Substitutions in a minibinder against a fungal serine hydrolase

A tryptophan on a target loop, offering its broad ring to the binder's first helix, was the most distinctive residue of this site. The target was a serine hydrolase domain-containing protein from leotiomyceta, and the binder was a helical minibinder of 75 residues.

Target sequence: MTINSLPRIACFHGGGSSAAIYRIQCEQLAHLLKNDFQLVFFEGPFERSAGPDVLPVFADYAPFKSWFTQDERGERANGSGYDASGNDGVERVWRLMEDEGPGGEWVGAMGFSQGSRVAGGLLLDQQRRDALGIPKKTPIKLLFGVLCNGAGAPMESDVAEYIEKPDESLRRVSLPTLHVHGLKDPFLMLGRQQFQDYYNPNAATLYEVDYHHAMPWARHEAKQLADHIRTIYKNNAKQ

Starting binder sequence: MTRKDKMSLFKYLLKQFVLRYKTNDFDTFNKDLKDDPVVKELFIDFKEEFKKLLEEFKDYFENLEEIIKEKYELI

Predicted structure:
Amino acid sequence: MTINSLPRIACFHGGGSSAAIYRIQCEQLAHLLKNDFQLVFFEGPFERSAGPDVLPVFADYAPFKSWFTQDERGERANGSGYDASGNDGVERVWRLMEDEGPGGEWVGAMGFSQGSRVAGGLLLDQQRRDALGIPKKTPIKLLFGVLCNGAGAPMESDVAEYIEKPDESLRRVSLPTLHVHGLKDPFLMLGRQQFQDYYNPNAATLYEVDYHHAMPWARHEAKQLADHIRTIYKNNAKQ
Amino acid sequence: MTRKDKMSLFKYLLKQFVLRYKTNDFDTFNKDLKDDPVVKELFIDFKEEFKKLLEEFKDYFENLEEIIKEKYELI
Repeated sequence: MTINSLPRIACFHGGGSSAAIYRIQCEQLAHLLKNDFQLVFFEGPFERSAGPDVLPVFADYAPFKSWFTQDERGERANGSGYDASGNDGVERVWRLMEDEGPGGEWVGAMGFSQGSRVAGGLLLDQQRRDALGIPKKTPIKLLFGVLCNGAGAPMESDVAEYIEKPDESLRRVSLPTLHVHGLKDPFLMLGRQQFQDYYNPNAATLYEVDYHHAMPWARHEAKQLADHIRTIYKNNAKQ
Repeated sequence: MTRKDKMSLFKYLLKQFVLRYKTNDFDTFNKDLKDDPVVKELFIDFKEEFKKLLEEFKDYFENLEEIIKEKYELI
């Protein structure tokens, strides 16, 4: 078996979607990045109803998943990243990444919509643990994040219990991030609020494209996104 | 990709074209078609299915903007 040594980017789907769906929606981007990165798609633990624009195109891809807990109907827009036993959703994702086994170095996290909160959660958890001297259970160190059409706070994690009064350096992600917004996205203002409230402007880059609530699929837009991802990696890789 | 996944990608693409057309984005639409070999290959691969897909999803593609506005207030 040949192990792919390209750097790995962990990818997190939107609410009411799945790893398989997000992989398809990223096909153009993955093709453009095929010599630079492995895009590795993870799946949320909670079953829910289909999210925005999933049906009818992806009807055959049920069950649909969320990164946050759901009500009995599976239609909760928001919930908790913690499961019913109180287990940390951010730690669950670190373990999923480690369980992928040997291969290229984990260098980034990318999330679409609800999945942007997972990507942000990993970055904030890492940053807080580094600042407080509280080790992670995994040796993985992310260099950057890509938050696509997102909204809301980074997913909460157990490390918050060690923070009595978070100042600016512990409230905002200060690791490098690329924020991708669609100018025609009904949720555009929520994405801009996410950028403003939870990400340090000195480390965050904004890329707004004349598009909707979707990953850029058109070749020229996907090429620009790919170039932004290459640049943020190059600027932050040790070499 | 499986043929099922390619069909889903093609349907996703058709949705994106309808959305761009309805939002008066004709110049981008033309560029996307001309400069995208993935798009051209999907139209070739699913030439026979294209007519059936248009009829099957007619109401969805014609009402996509309204559906987005109605259903998606929060993430």

All structures and outcomes here were computed, and none was confirmed by experiment. Each mutant was made from the best design so far and compared with it, and substitutions were carried forward only when they improved on it.

In the starting model, helix 1 of the binder supplied most of the interface, running from target Ile24 and Tyr61 past Phe58 to that tryptophan, Trp217, and on to His212. Binder Asp36, in a loop after helix 2, met target Gln28 and Arg219, while binder Phe57 in helix 4 rested on target Pro56.

Valine in place of binder Arg20 was expected to weaken binding. The arginine, in helix 1, had lain against target Tyr211 and formed a salt bridge with target Glu221. Valine only grazed target Asp210 and Tyr211, and binder Gln16 lost its hydrogen bond to that tyrosine. A short, neutral side chain probably lacked both the reach and the charge for this acidic patch.

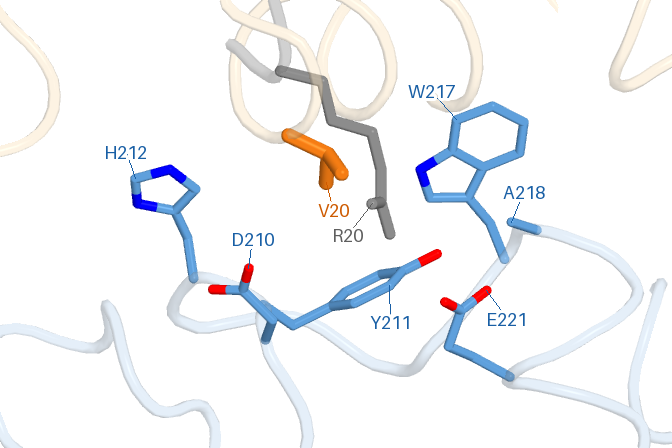
Valine (orange) in place of binder Arg20 (gray), with target residues including Asp210, Tyr211 and Glu221 in blue. Here and below, any dashes link polar atoms that lie close in one sampled model; a bond that most other predictions lack is treated as absent in the text.

Once proline was introduced in place of binder Leu19, the predicted interaction weakened. Leucine had leaned on target His212, whereas proline made no lasting contact, and binder Gln16 and Arg20 lost contacts with target Tyr211. Proline cannot donate a backbone hydrogen bond, so it may have distorted this end of helix 1.

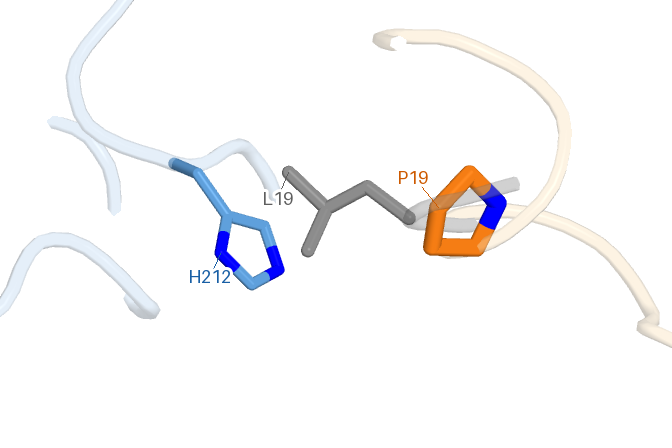
Proline in place of binder Leu19, with target His212.

When the binder received phenylalanine in place of Asp36, valine in place of Tyr60 and asparagine in place of Leu74, predicted affinity fell. Asp36 had hydrogen-bonded to target Gln28 and touched target Arg219; phenylalanine simply lay against the glutamine. Binder positions 60 and 74, in helix 4, had no stable contact before or after. The binder also shifted on the target, and the loss could not be assigned to any one substitution.

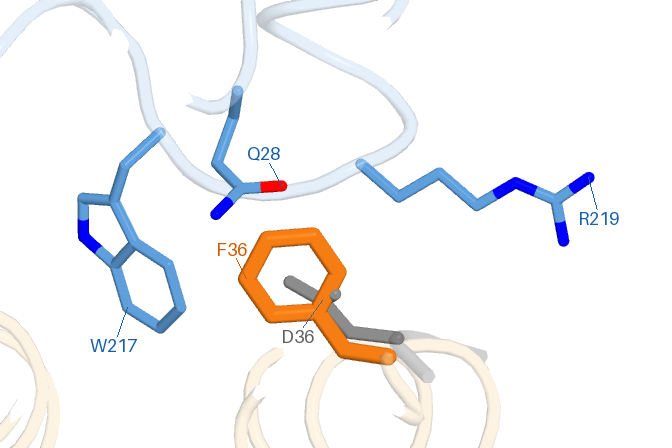
Phenylalanine in place of binder Asp36, with target Gln28, Trp217 and Arg219.

Lysine in place of binder Leu74 was expected to leave binding about as it was. Neither side chain held on to the target, which may explain why a charge was tolerated. Elsewhere, binder Leu13 and Val38 reached target Gln28, and binder Gln16 hydrogen-bonded to target His212, without evident benefit.

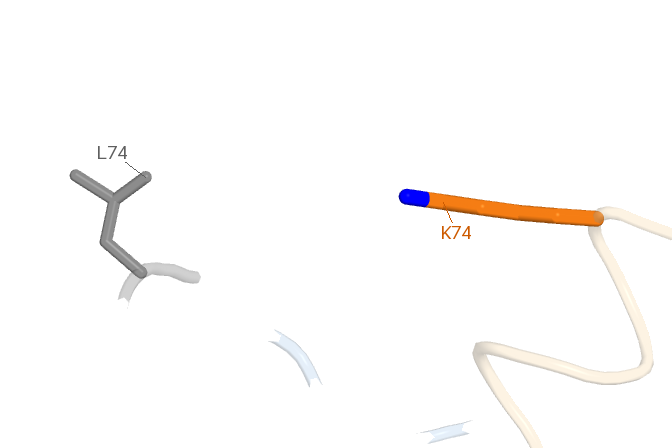
Lysine in place of binder Leu74, with the old binder overlaid on the new pose and no target residue near enough to draw.

Once isoleucine was introduced in place of binder Tyr12, the modelled interaction weakened. From the middle of helix 1, both residues touched target Gln25 and Phe58, but binder Lys15 lost its hydrogen bond to the backbone of target Asp53. Some new packing elsewhere did not compensate. A flat aromatic ring probably fitted against the target's phenylalanine better than a smaller, branched side chain.

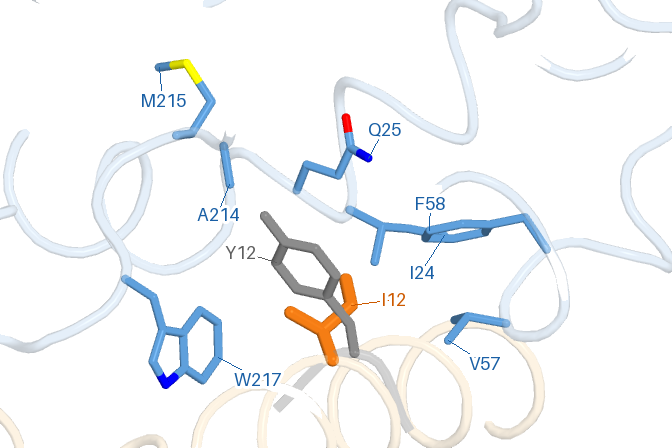
Isoleucine in place of binder Tyr12, with target residues including Gln25, Phe58 and Trp217.

When phenylalanine was put in place of binder Leu74, predicted affinity rose. Neither residue contacted the target consistently, but the binder moved, bringing its Leu13 and Val38 against target Gln28 and its Gln16 against target Tyr211. The lysine mutant had gained the same Gln28 contacts to no advantage, so the contacts did not clearly explain the improvement. This mutant became the best design so far.

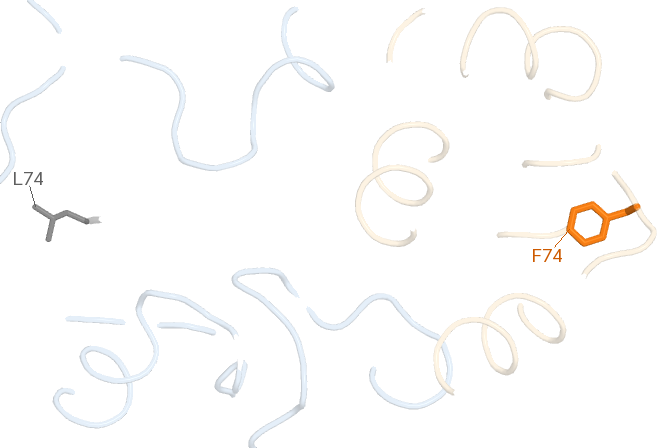
Phenylalanine in place of binder Leu74, with the old binder overlaid on the new pose and no target residue near enough to draw.

Asparagine in place of binder Asp5, threonine in place of Asp32 and proline in place of Asp36 were together expected to weaken binding greatly. Asn5 preserved the contact with target Ile24 and the hydrogen bond to target Tyr61. Thr32 brushed target Ala218, where the aspartate by now had no regular partner, and Pro36 gave up target Arg219. The pose changed, and binder Val38 left target Gln28 and His31. Proline may have reshaped the loop, although its effect was not isolated.

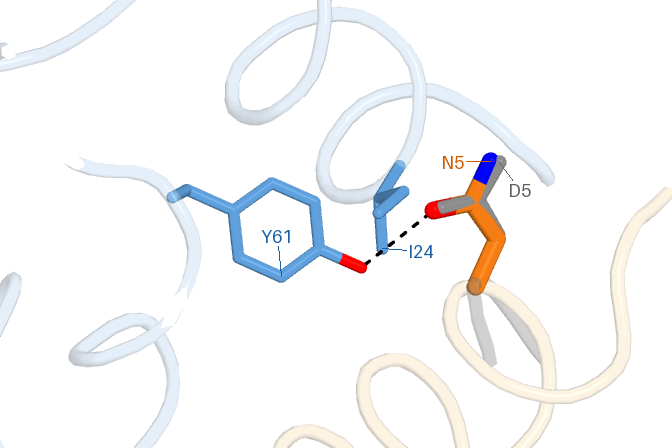
Asparagine in place of binder Asp5, with target Ile24 and Tyr61.

Once asparagine was introduced in place of binder Glu73, the predicted interaction persisted essentially unaltered. This position near the end of helix 4 engaged the target with neither side chain, so its charge seemed to matter little in this pose. The substitution was not kept.

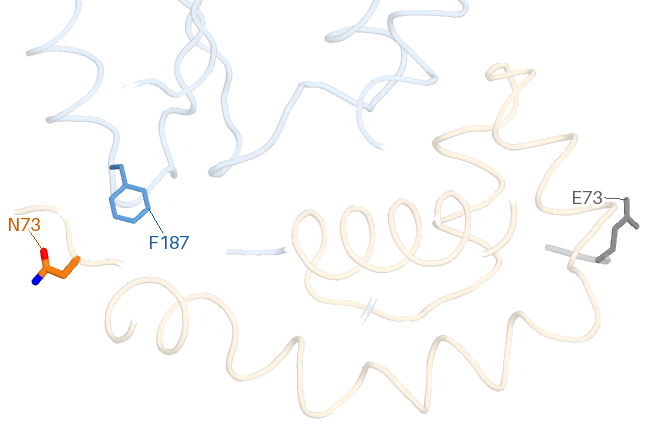
Asparagine in place of binder Glu73, with target Phe187 and the old binder overlaid on the new pose.

When threonine was put in place of binder Gln16, predicted affinity fell sharply. Glutamine had sat against target Tyr211 and Trp217, hydrogen-bonding to the tyrosine through both side chain and backbone. Threonine still touched both residues but made no such bonds, and binder Leu13 and Val38 came away from target Gln28. The position probably needed a longer polar side chain, and threonine's branching is also less suited to a helix.

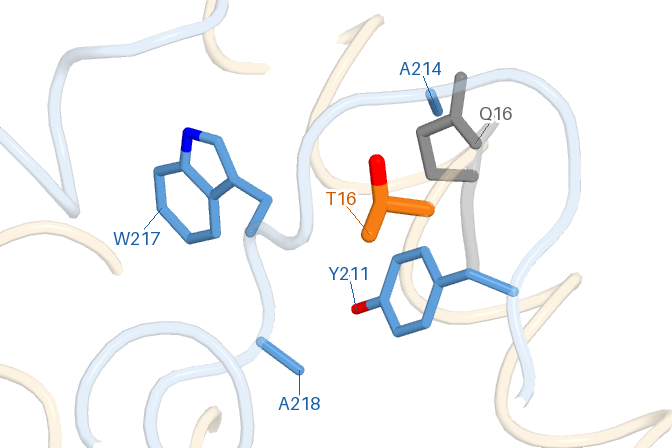
Threonine in place of binder Gln16, with target Tyr211, Ala214, Trp217 and Ala218.

Glutamine in place of binder Tyr12, arginine in place of Leu13 and tryptophan in place of Asp35 were expected to weaken binding severely. Tyr12 had contacted target Gln25 and Phe58, Leu13 had contacted target Gln28 and Trp217, and Asp35 had only skimmed target Arg219. The mutant could not be placed reliably on the target, so its contacts were unknown. Making the hydrophobic face of helix 1 polar was a plausible cause, though the new tryptophan could have contributed.

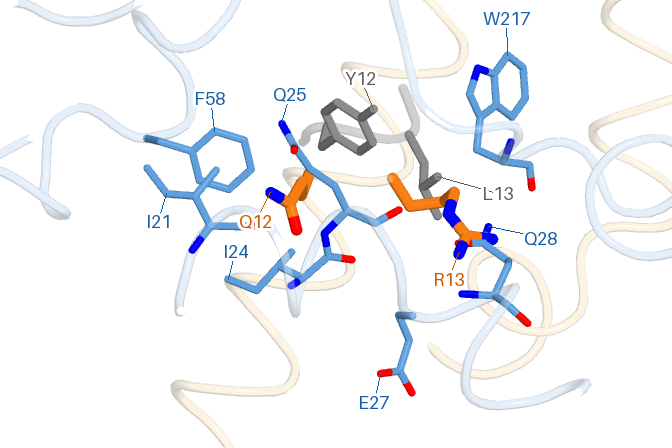
Glutamine in place of binder Tyr12 and arginine in place of Leu13, overlaid on the earlier design's pose, with target residues including Gln25, Gln28, Phe58 and Trp217.

Once phenylalanine alone was introduced in place of binder Asp36, the predicted interaction weakened. The aspartate had touched target Arg219, whereas the ring lay on target Gln28 and His31. Binder Val38 lost those same partners, suggesting that phenylalanine displaced existing packing more than it added any. A new salt bridge from binder Asp35 to target Arg219 did not make up the difference.

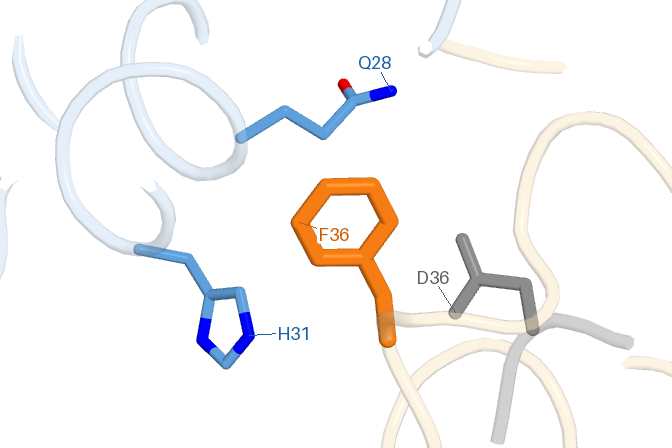
Phenylalanine in place of binder Asp36, with target Gln28 and His31 and the old binder overlaid on the new pose.

When the binder received lysine in place of Phe43, tyrosine in place of Leu64 and asparagine in place of Glu73, predicted affinity rose substantially. None of the old residues had been in stable contact with the target, nor was Lys43 in its loop. In a shifted pose, however, Tyr64 settled against target Pro186 and His212 and hydrogen-bonded to the backbone of target His213, while Asn73 met target Arg76. Binder Gln16 lost a hydrogen bond to target Tyr211, and binder Asp36 came close to target Glu27.

Closer engagement of helix 4 probably accounted for the gain, with tyrosine offering both a ring for packing and a hydroxyl for bonding. No single substitution could take the credit, and Asn73 alone had made no clear difference. All three were carried forward with Phe74.

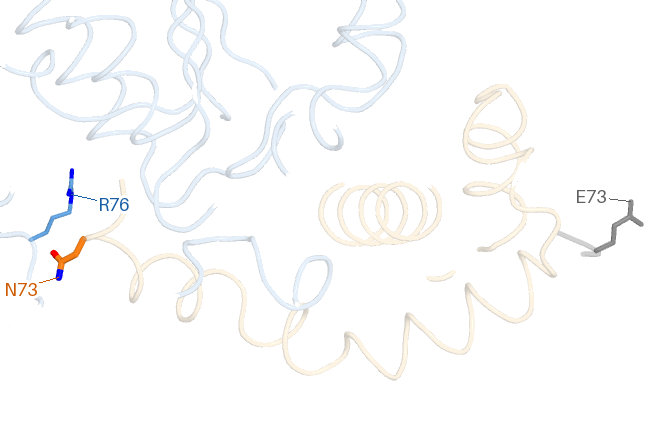
Asparagine in place of binder Glu73, with target Arg76 and the old binder overlaid on the new pose.

Proline in place of binder Leu13 was expected to weaken binding greatly. Leucine had rested on target Trp217, and the mutant yielded no trustworthy arrangement of the complex. Proline in the middle of helix 1 probably both removed that hydrophobic contact and disrupted the helix carrying its neighbors.

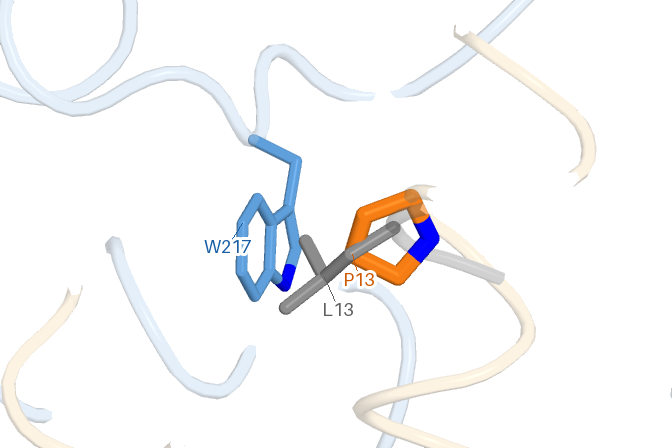
Proline in place of binder Leu13, with target Trp217.

Once phenylalanine was introduced in place of binder Asp36, this time in the design bearing Lys43, Tyr64 and Asn73, the predicted interaction strengthened. Here the aspartate had sat near the like charge of target Glu27, and the neutral ring lay against target Gln28 with no contacts lost elsewhere. Relief of that repulsion, absent from the earlier poses, could explain why a previously unfavorable substitution now helped. This mutant became the best design so far.

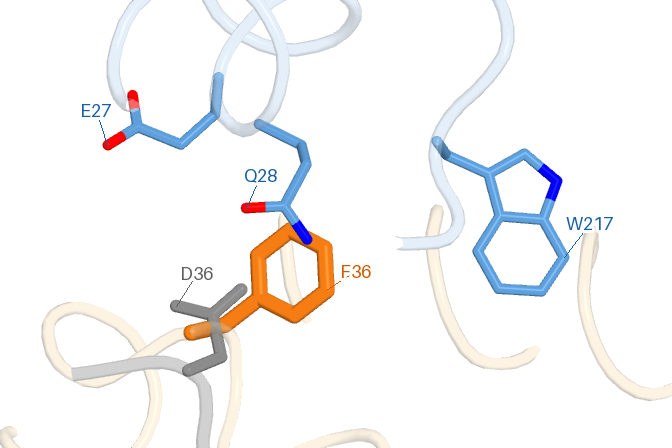
Phenylalanine in place of binder Asp36, with target Glu27, Gln28 and Trp217.

When lysine was put in place of binder Tyr72, predicted affinity roughly held. The tyrosine, in helix 4, had touched target Phe187 and hydrogen-bonded to target Glu75. Lysine kept only the Phe187 contact, presumably through its long carbon chain, and binder Phe74 lost touch with target Arg48. The hydrogen bond appeared dispensable, but with no gain, tyrosine stayed.

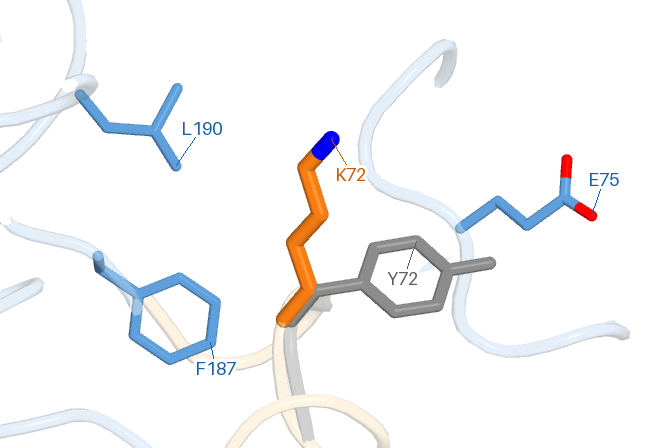
Lysine in place of binder Tyr72, with target Glu75, Phe187 and Leu190.

Phenylalanine in place of binder Tyr60 was expected to leave binding much the same. Tyrosine had only glanced off target Asp53, Leu55 and Pro56, while phenylalanine sat more firmly on the proline. Binder Lys15 traded its salt bridge with target Asp53 for a hydrogen bond to the backbone of target Leu55, and binder Leu13 left target Trp217. Gains and losses may have cancelled, and the substitution was not kept.

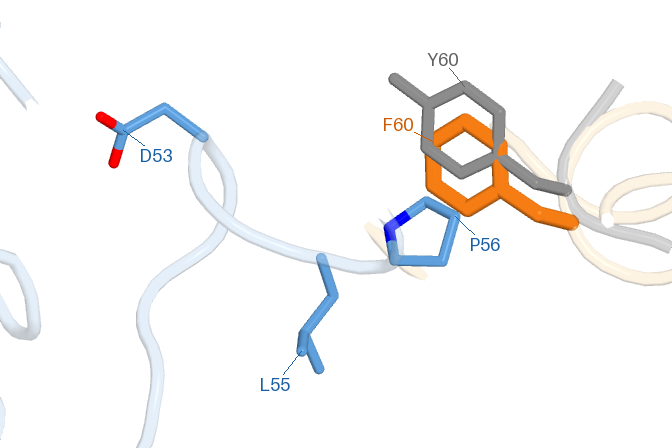
Phenylalanine in place of binder Tyr60, with target Asp53, Leu55 and Pro56.

Once the binder carried valine in place of Leu9, tyrosine in place of Leu19 and serine in place of Phe74, the modelled interaction weakened drastically. Val9 still met target Ile24 and Glu27, and Tyr19 still met target His212. Phe74, however, had by now nestled against target Gly15, Gly16 and the loop from Arg48 to Pro52, with its backbone hydrogen-bonded to target Gln114. Serine retained none of this, and the pose moved. Glycine-rich loops expose backbone that suits a flat ring, so losing that ring was the likeliest cause, though it was not tested alone.

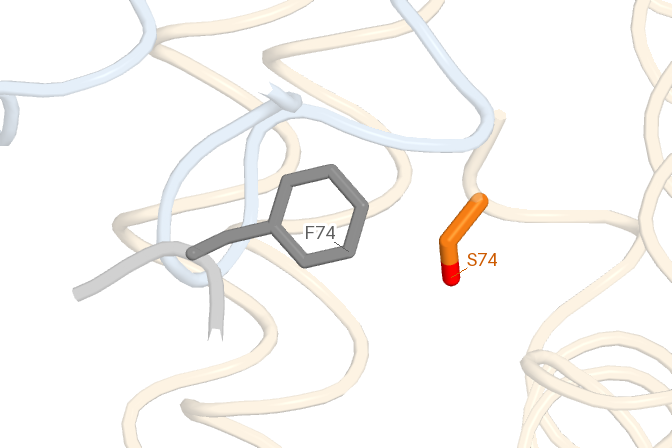
Serine in place of binder Phe74, with the old binder overlaid on the new pose and no target residue near enough to draw.

When serine was put in place of binder Leu19, predicted affinity stayed about level. The contact with target His212 faded to a light touch, while binder Phe74 gained a hydrogen bond between its backbone and that of target Gly15. Leucine was retained, but its bulk seemed unnecessary. This suggested that proline's earlier cost came from the backbone, although the pose had changed since then.

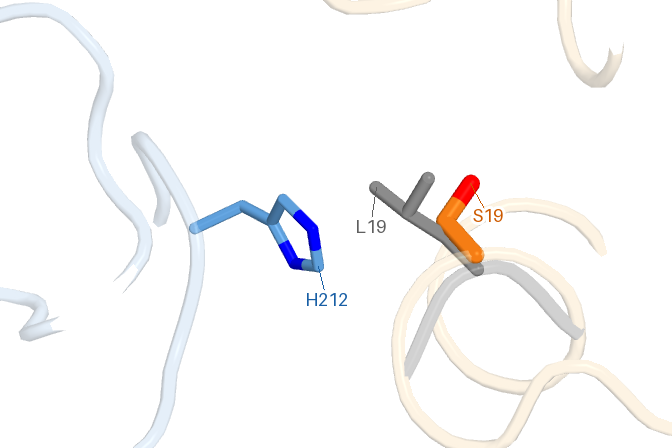
Serine in place of binder Leu19, with target His212.

The best design overall carried phenylalanine in place of Asp36, lysine in place of Phe43, tyrosine in place of Leu64, asparagine in place of Glu73 and phenylalanine in place of Leu74. It was predicted to bind far better than the start, with a confidently modelled interface.

Final binder sequence: MTRKDKMSLFKYLLKQFVLRYKTNDFDTFNKDLKDFPVVKELKIDFKEEFKKLLEEFKDYFENYEEIIKEKYNFI

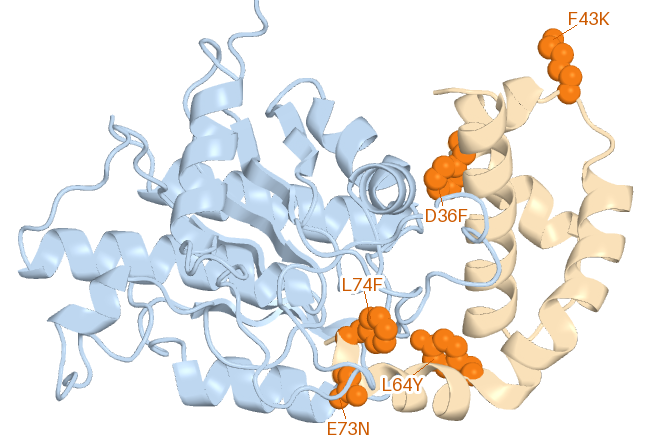
The whole final complex, with the target in pale blue, the binder in pale orange and the side chains that differ from the start as orange spheres.

The predictions favored a binder that held this target with both helix 1 and helix 4. On helix 1, they preferred an aromatic residue at position 12 against target Phe58 and leucine at 13 against target Trp217. They also favored a long polar side chain at binder position 16, where glutamine finally hydrogen-bonded to target Asp53, and a long, positive one at 20 to reach target Tyr211 and Glu221.

On helix 4, the favored design placed Tyr64 by target Pro186 and His212, Asn73 by target Arg76, and Phe74 against the target's glycine-rich loops, although support for those contacts came from combined substitutions. Binder position 19 tolerated serine, 60 phenylalanine and 72 lysine. At binder position 36, phenylalanine was preferred only when the pose brought aspartate near target Glu27. The predictions argued against proline in helix 1, short branched residues at binder positions 12, 16 and 20, and, less certainly, polar replacements on that helix's hydrophobic face or a small residue at 74.